The target is an EthD domain-containing protein from the Hypocreomycetidae, a group of fungi. Its binding site combines a largely helical stretch, the loop that follows it and nearby strands, offering both nonpolar and polar side chains.

Target sequence: MFRVVMFVVRKPGTTPENFRNHYERVHIPLMRKLGGELFPISHSRRYIARANDVTQDGSEMYPAVTISGVPSDFSYDAITEMTFESRQSFYDFSERLAEPEIAAKVAEDCAAFLDTSRTPSIAVIGELHETKRENVNGSLGQEKTPGNRDQQ

The starting design is an 88-residue minibinder: ERIELLRRFIREIKRALEAIKKEKENGGGDGEEVEEALKNLAYQFVNQLYRMFGIDPTDPDFEELAKDMSDEEFEQLMDFISFFLIFQ

Predicted complex (target, then binder):
């Protein structure tokens, strides 16, 4: 598997809602159609929650809703992950999108919702490591099973 | 060959940029506005190549630099070029 994470910035002058709607309803369906069998195994998006106002100093429209840090620490609007069968599969997808007719359509769509003055930050990432809350075997008098003991 | 792969991808970028230019012109766009958008895309690509890899694609010897790269450096270069093809 070959996985990348990408930090995507919305087009200046657009709203976070318009950005999300275009990404989900227009861009992704288009990329699935144009990529066909070469489209990534998985393409996931997470959107930074944003307020409908400016920062107190007026420096930022739709500031990130932060718990810690400052809103400017979250200059991106989406965290996108893509998973491919291999690094070669990533190259093959890229070449498909470089075909002149396809490239023109993709560029037109990107210009509608992305900040095209900036290249998104992208990095290679590993597999997902996830720990879920343990299911409690709450019946009194039940004997422990070996599998439940090993989960921590 | 490594150099043949790099030449192919660079040629693909050039063709993709030309198709984007034609599409913007056919869409009734102002010729100056279209040309400025294309210049910004080209500047982004060239600047990142230079900043990350020390490569100037306008230098006729840039392909020789790729011959001397480690496998890891060349892989990073091809990853960047492939990413740029997706997001121009």
């Amino acid at each position: 598997m070959f996985r990348v994470v990408m930090f995507v910035v919305r087009k200046p002058g657009t709203t976070p809602e318009n950005f999300r709607n275009h990404y989900e309803r227009v861009h992704i369906p288009l990329m699935r159609k144009l990529g066909g069998e070469l489209f990534p195994i998985s393409h996931s998006r997470r959107y930074i929650a944003r307020a409908n106002d400016v920062t107190q100093d007026g420096s930022e429209m739709y500031p990130a809703v932060t718990i810690s840090g400052v809103p400017s620490d979250f200059s991106y609007d989406a965290i996108t992950e893509m998973t491919f069968e291999s690094r070669q599969s990533f190259y093959d997808f890229s070449e498909r999108l470089a075909e002149p007719e396809i490239a023109a359509k993709v560029a037109e769509d990107c210009a509608a919702f992305l900040d095209t003055s900036r290249t998104p930050s992208i990095a290679v990432i590993g597999e997902l490591h996830e720990t879920k809350r343990e299911n409690v075997n709450g019946s009194l008098g039940q004997e422990k099973t070996p599998g439940n003991r090993d989960q921590q | 060959e490594r150099i043949e792969l790099l030449r192919r991808f660079i040629r693909e970028i050039k063709r993709a940029l030309e198709a984007i230019k034609k599409e913007k012109e056919n869409g009734g766009g102002d010729g100056e506005e279209v040309e400025e958008a294309l210049k910004n895309l080209a500047y982004q690509f060239v600047n990142q190549l230079y900043r990350m890899f020390g490569i100037d694609p306008t230098d006729p010897d840039f392909e020789e630099l790729a011959k001397d790269m480690s496998d890891e450096e060349f892989e990073q270069l091809m990853d960047f070029i492939s990413f740029f093809l997706i997001f121009q």

All structures and binding outcomes here are computed, and none has been checked by experiment. Each candidate adds mutations to the working design, the best binder so far, and is compared with it.

## Candidate 1

Claim: E75T/L85M is a better predicted binder than the starting design. Agree or disagree?

Result: Agree, by a large margin, and it becomes the working design. Both mutations lie in helix 4. T75 gives up a salt bridge to target R87 but still rests against it. M85 keeps leucine's contacts with target S94 and A98 and adds E95. Methionine's longer, flexible chain may fit this surface better, though neither mutation is tested alone.

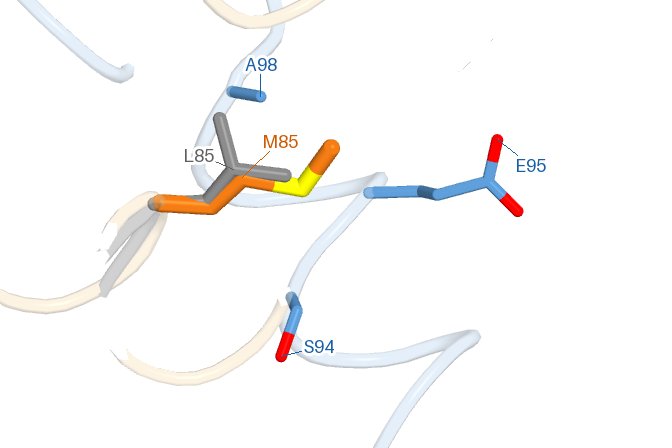
L85M beside target S94, E95 and A98, with the old side chain gray, the new one orange and target residues blue. Here and below, any dashes link polar atoms that lie close in one sampled model; the text follows the consensus of the predictions, so the two can differ.

## Candidate 2

How does Q44N/M78I/S82A/Q88H affect binding?

Result: It probably outperforms the working design, and replaces it. In helix 2, N44 trades a hydrogen bond to target T119 for one to the S117 backbone. Terminal H88 sits against target A103 and A107, which glutamine only grazed, and hydrogen-bonds to the A103 backbone. I78 and A82 preserve their predecessors' contacts. The new backbone bonds may help, but credit belongs to the set.

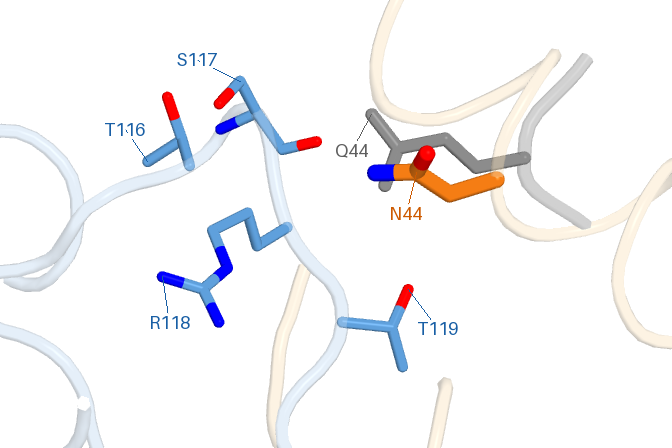
Q44N with target T116, S117, R118 and T119.

## Candidate 3

Is R8Y/I78V/A82G/F83Y likely to strengthen binding?

Result: No, it probably weakens it greatly, and is dropped. No reliable bound arrangement emerges, so only the old contacts offer clues. Tyrosine cannot keep R8's salt bridge to target E95, and Y83 adds a hydroxyl where phenylalanine meets target P120 and I122. V78 and G82 offer less surface to target Y91, and glycine may also loosen the helix.

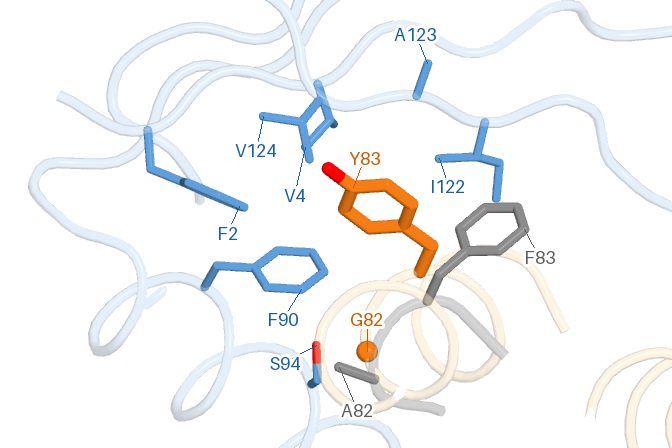
F83Y and A82G with target residues including F90, S94 and I122.

## Candidate 4

Claim: I78Y/F83W/F84S/F87S improves predicted binding. Agree or disagree?

Result: Disagree; it is predicted to bind far worse and is discarded. Its placement on the target is uncertain. Serine removes the F87 ring that lies against target M6 and L114, while larger rings at binder positions 78 and 83 may crowd their surroundings. F84 only brushes target T119, making its loss a less obvious cause.

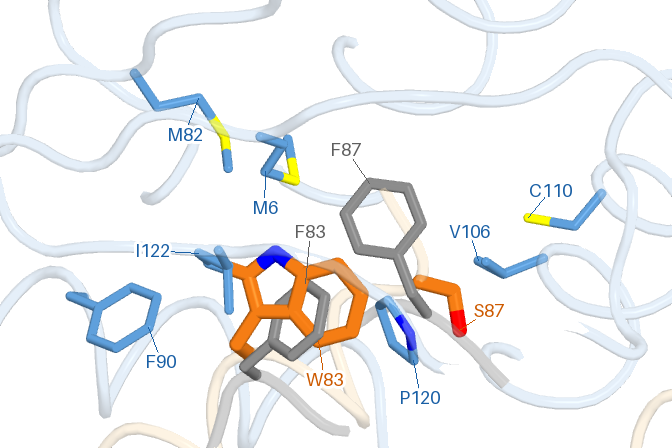
F83W and F87S with target residues including M6, P120 and I122.

## Candidate 5

How does I86E/F87Y compare with the working design?

Result: It probably falls far short, and neither mutation is kept. The complex cannot be modelled with confidence. Binder I86 nestles among target F90, F93, S94 and L97, a mostly oily patch where burying a carboxylate should be costly. Y87 also brings a hydroxyl to a nonpolar contact, so either could be responsible.

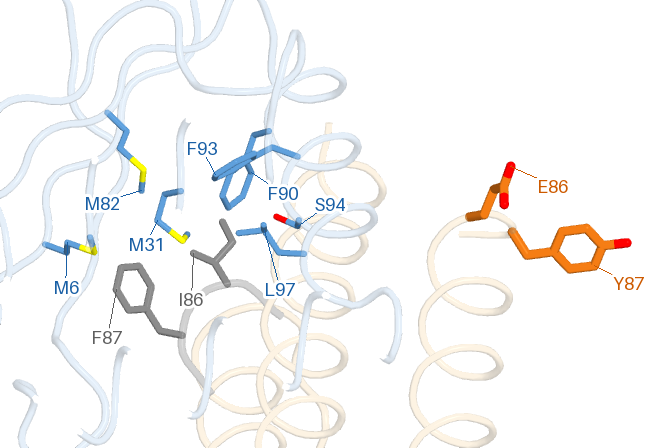
I86E and F87Y laid onto the earlier design's pose, with target residues including M6, F90, F93 and L97.

## Candidate 6

Is A82F/F84Q likely to tighten binding?

Result: No, binding probably becomes much weaker, so the working design stands. No dependable bound structure is found. Binder A82 lies close against target F90 and Y91, with a backbone hydrogen bond to S94. A phenyl ring may not fit there, although Q84 could contribute too.

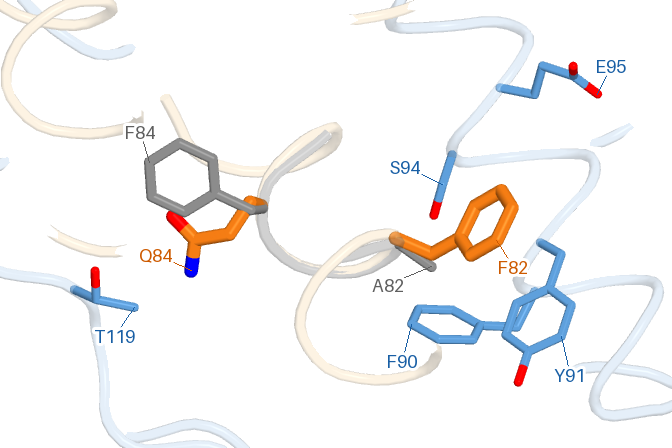
A82F and F84Q with target F90, Y91, S94, E95 and T119.

## Candidate 7

Claim: F9Y/A19D/E23D/F87E gives a better predicted binder. Agree or disagree?

Result: Disagree; it is expected to be far worse and is set aside. Its binding geometry is unresolved. E87 puts charge where a ring met target M6 and L114, and D19 does likewise beside target P100. Both seem poor matches. Also in helix 1, Y9 and D23 may disturb contacts with target Y91 and A104, respectively.

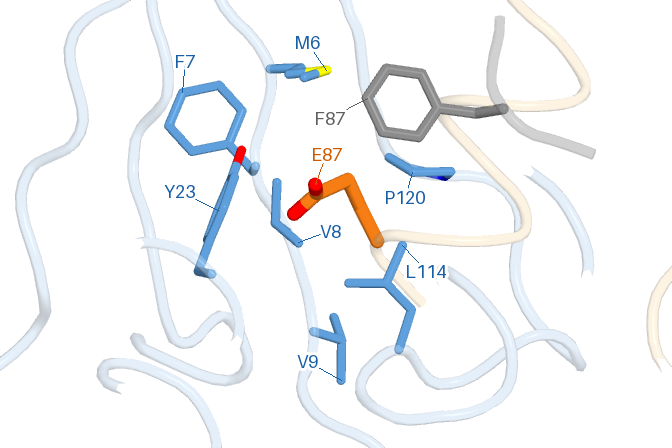
F87E laid onto the earlier design's pose, with target residues including M6, L114 and P120.

## Candidate 8

What does F84H/F87W do to binding?

Result: It probably matches the working design, which stays in place. W87 retains target M6 and L114 and reaches V8 and P120, while H84 settles against target T119. This region apparently has room for a larger hydrophobic ring, yet the pair's added contact brings no clear predicted gain.

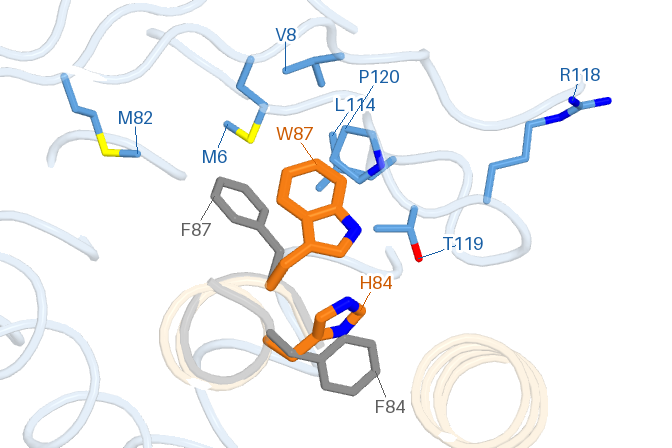
F87W and F84H with target residues including M6, V8, L114, T119 and P120.

## Candidate 9

Is R8S/A19R/Q48E/I86A likely to strengthen binding?

Result: No, it probably weakens it, and is not adopted. S8 loses the salt bridge to target E95, and A86 keeps only target S94, abandoning F90, F93 and L97. Binder M85 also leaves target E95, and F87 exchanges target L114 for M82. New contacts from R19 to target E101 and E48 to target T119 apparently cannot compensate.

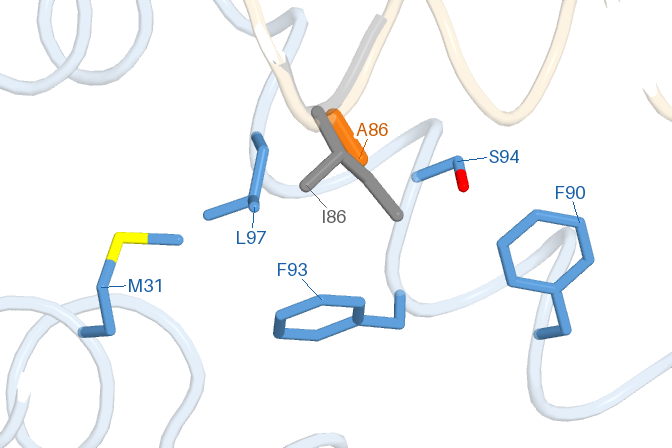
I86A with target M31, F90, F93, S94 and L97.

## Candidate 10

Claim: E23A/D79F/I86F/F87H raises predicted affinity. Agree or disagree?

Result: Disagree; predicted binding falls sharply, and the working design remains. No trustworthy complex forms in the model. Phenylalanine cannot supply D79's salt bridge to target R87 or its hydrogen bond to Y91. F86 may overfill isoleucine's niche, H87 is more polar than phenylalanine, and A23 offers less to target A104. Their effects cannot be separated.

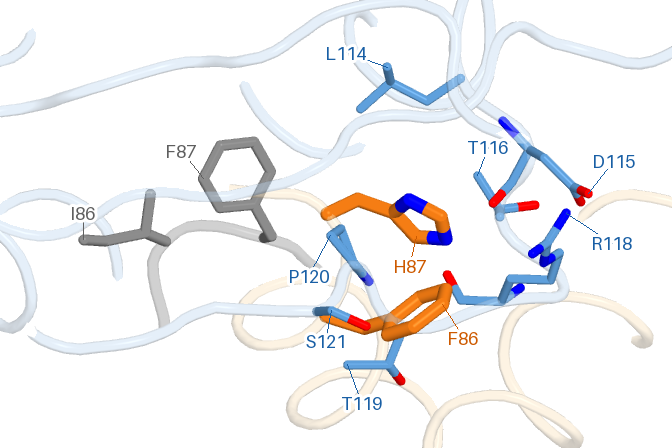
I86F and F87H laid onto the earlier design's pose, with target residues including L114, T119 and P120.

## Candidate 11

How does L17F/K39D affect binding?

Result: It probably outperforms the working design, and both mutations carry forward. Neither position, in helices 1 and 2, steadily touches the target before or after. Elsewhere, binder F84 now lies against target T119 and H88 against V106. A shift in the binder's own packing is conceivable, but direct contacts do not explain the gain.

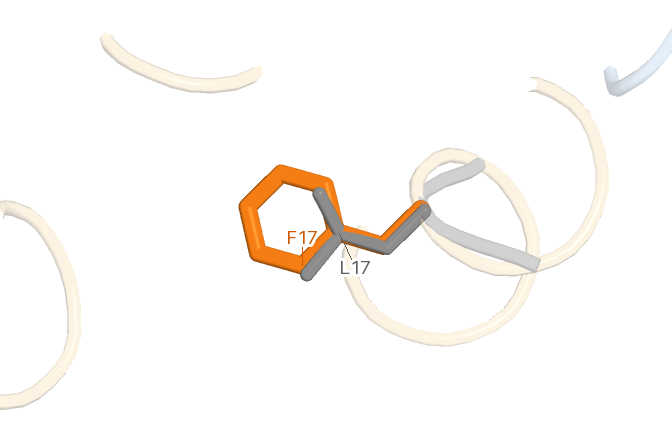
L17F, with no target residue near enough to draw.

## Candidate 12

Is A19G/D30K/V34L/D61N likely to tighten binding?

Result: Yes, likely, and it becomes the working design. In helix 2, L34 reaches target A107, which valine did not, and K30 skims the oppositely charged target E108. G19 retreats to a light touch on target P100 and A104, while loop residue N61 makes no steady contact. Binder N40 and Q48 gain hydrogen bonds to target T116 and T119, suggesting that helix 2 sits more snugly.

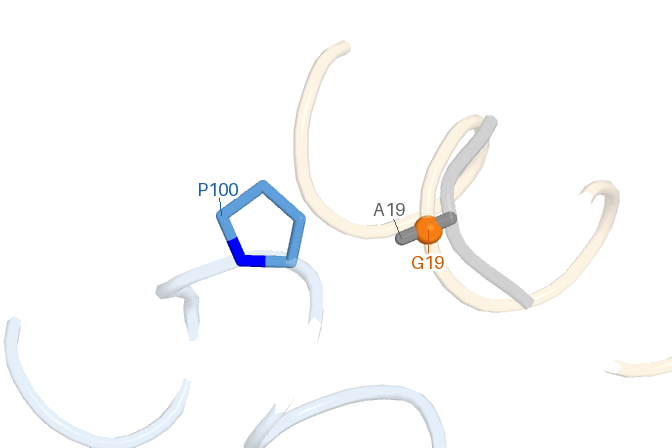
A19G beside target P100.

## Candidate 13

Claim: E23D/Q48E/A82R/H88I improves predicted binding. Agree or disagree?

Result: Disagree; it is modelled as far worse and is discarded. E48 loses glutamine's hydrogen bond to target T119, and D23 leaves a negative charge near target E108. R82 keeps alanine's contacts, but its bulk may displace helix 1: binder F9 loses target Y91 and E95, and E12 stops packing against E95. New hydrogen bonds from I88 and N44 to the target backbone do not rescue the set.

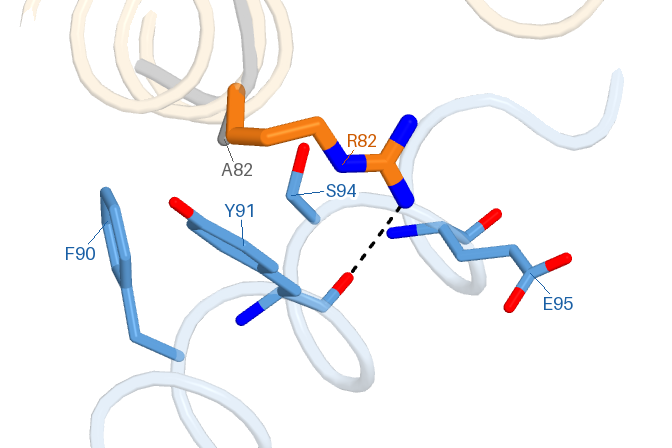
A82R with target F90, Y91, S94 and E95.

## Candidate 14

How does E33L/N40I/N44Q/H88I compare with the working design?

Result: It probably underperforms, and is not kept. L33 exchanges a salt bridge with target K11 for contact with A111. I40 cannot hydrogen-bond to target T116, and binder Q48 loses its bond to T119. Q44 adds a bond to the target T116 backbone, while I88, like histidine, touches only lightly. This loop region seems to prefer polar partners.

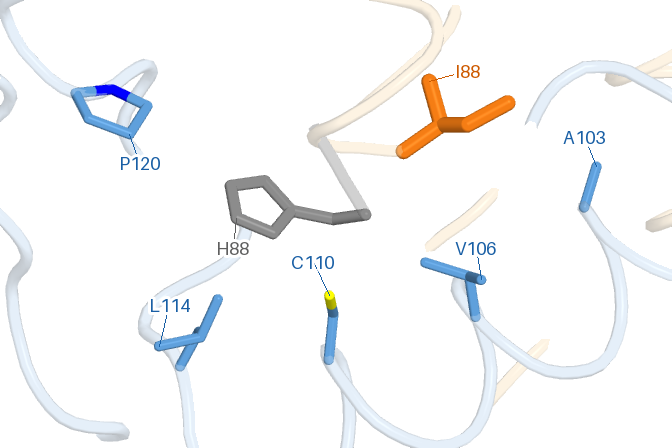
H88I with target A103, V106, C110, L114 and P120.

## Candidate 15

Is N44K/I78W/F87L/H88D likely to strengthen binding?

Result: No, it probably weakens it severely, leaving the working design unchanged. The binder cannot be placed reliably. K44 replaces the amide bonded to the target S117 backbone, W78 adds bulk beside target Y91, and L87 removes the ring against target L114 and P120. D88 adds charge near nonpolar residues. Any of these could contribute.

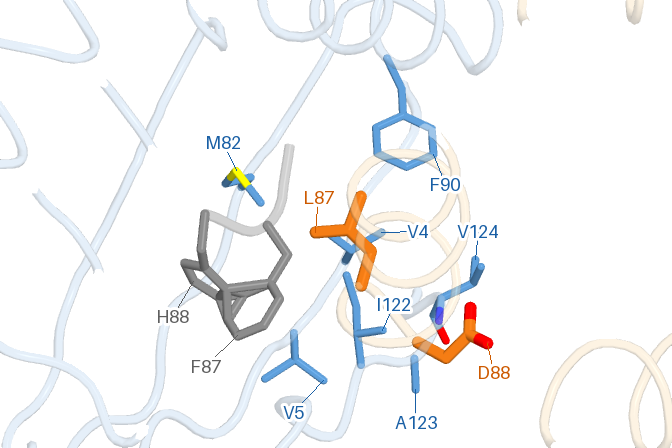
H88D and F87L laid onto the earlier design's pose, with target residues including M82, F90 and I122.

## Candidate 16

Claim: E12I/I20V is a better predicted binder. Agree or disagree?

Result: Disagree; it is predicted to bind worse and is dropped. I12 removes a like-charge pairing with target E95 while keeping contact, and V20 still meets target A103 and A107. Binder Q48, however, loses its hydrogen bond to target T119. The smaller valine may support the interface less well, but the contacts leave the cause unclear.

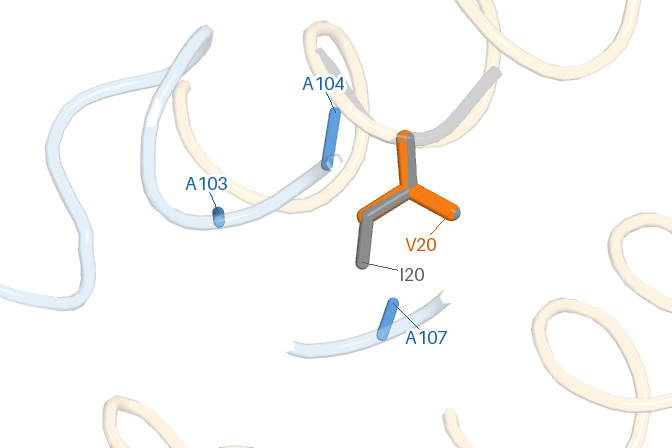
I20V with target A103, A104 and A107.

## What this target wants

The best design is candidate 12, which retains the mutations of candidates 1, 2 and 11. It has a confidently modelled interface and is predicted to bind far better than the start.

Final sequence: ERIELLRRFIREIKRAFEGIKKEKENGGGKGEELEEALDNLAYNFVNQLYRMFGIDPTDPNFEELAKDMSDEEFTQLIDFIAFFMIFH

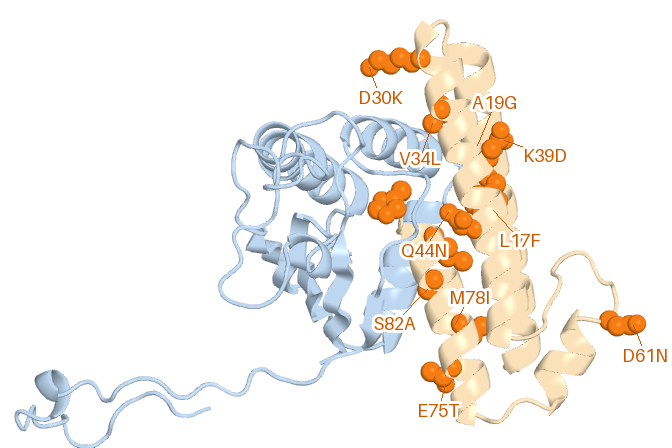
The final complex, with the target pale blue, the binder pale orange and side chains that differ from the start as orange spheres.

Because mutations come in groups, individual preferences remain inferences. The predictions favor a hydrophobic core at the binder's C-terminal end: I86 against target F90, F93 and L97, F83 against P120 and I122, and F87 against L114 and P120. Tryptophan appears tolerated at binder position 87. They also favor a small alanine at 82, isoleucine at 78 and methionine at 85 along the target helix, with I20 and L34 covering target A107.

Around this core, they favor salt bridges from binder R8, E33 and D79 to target E95, K11 and R87, respectively, and the amides N40, N44 and Q48 facing the target loop. They argue against bulk at binder position 82, charge or marked size changes at 86, smaller or more polar residues at 87, and giving up the surrounding polar bonds for nonpolar contact.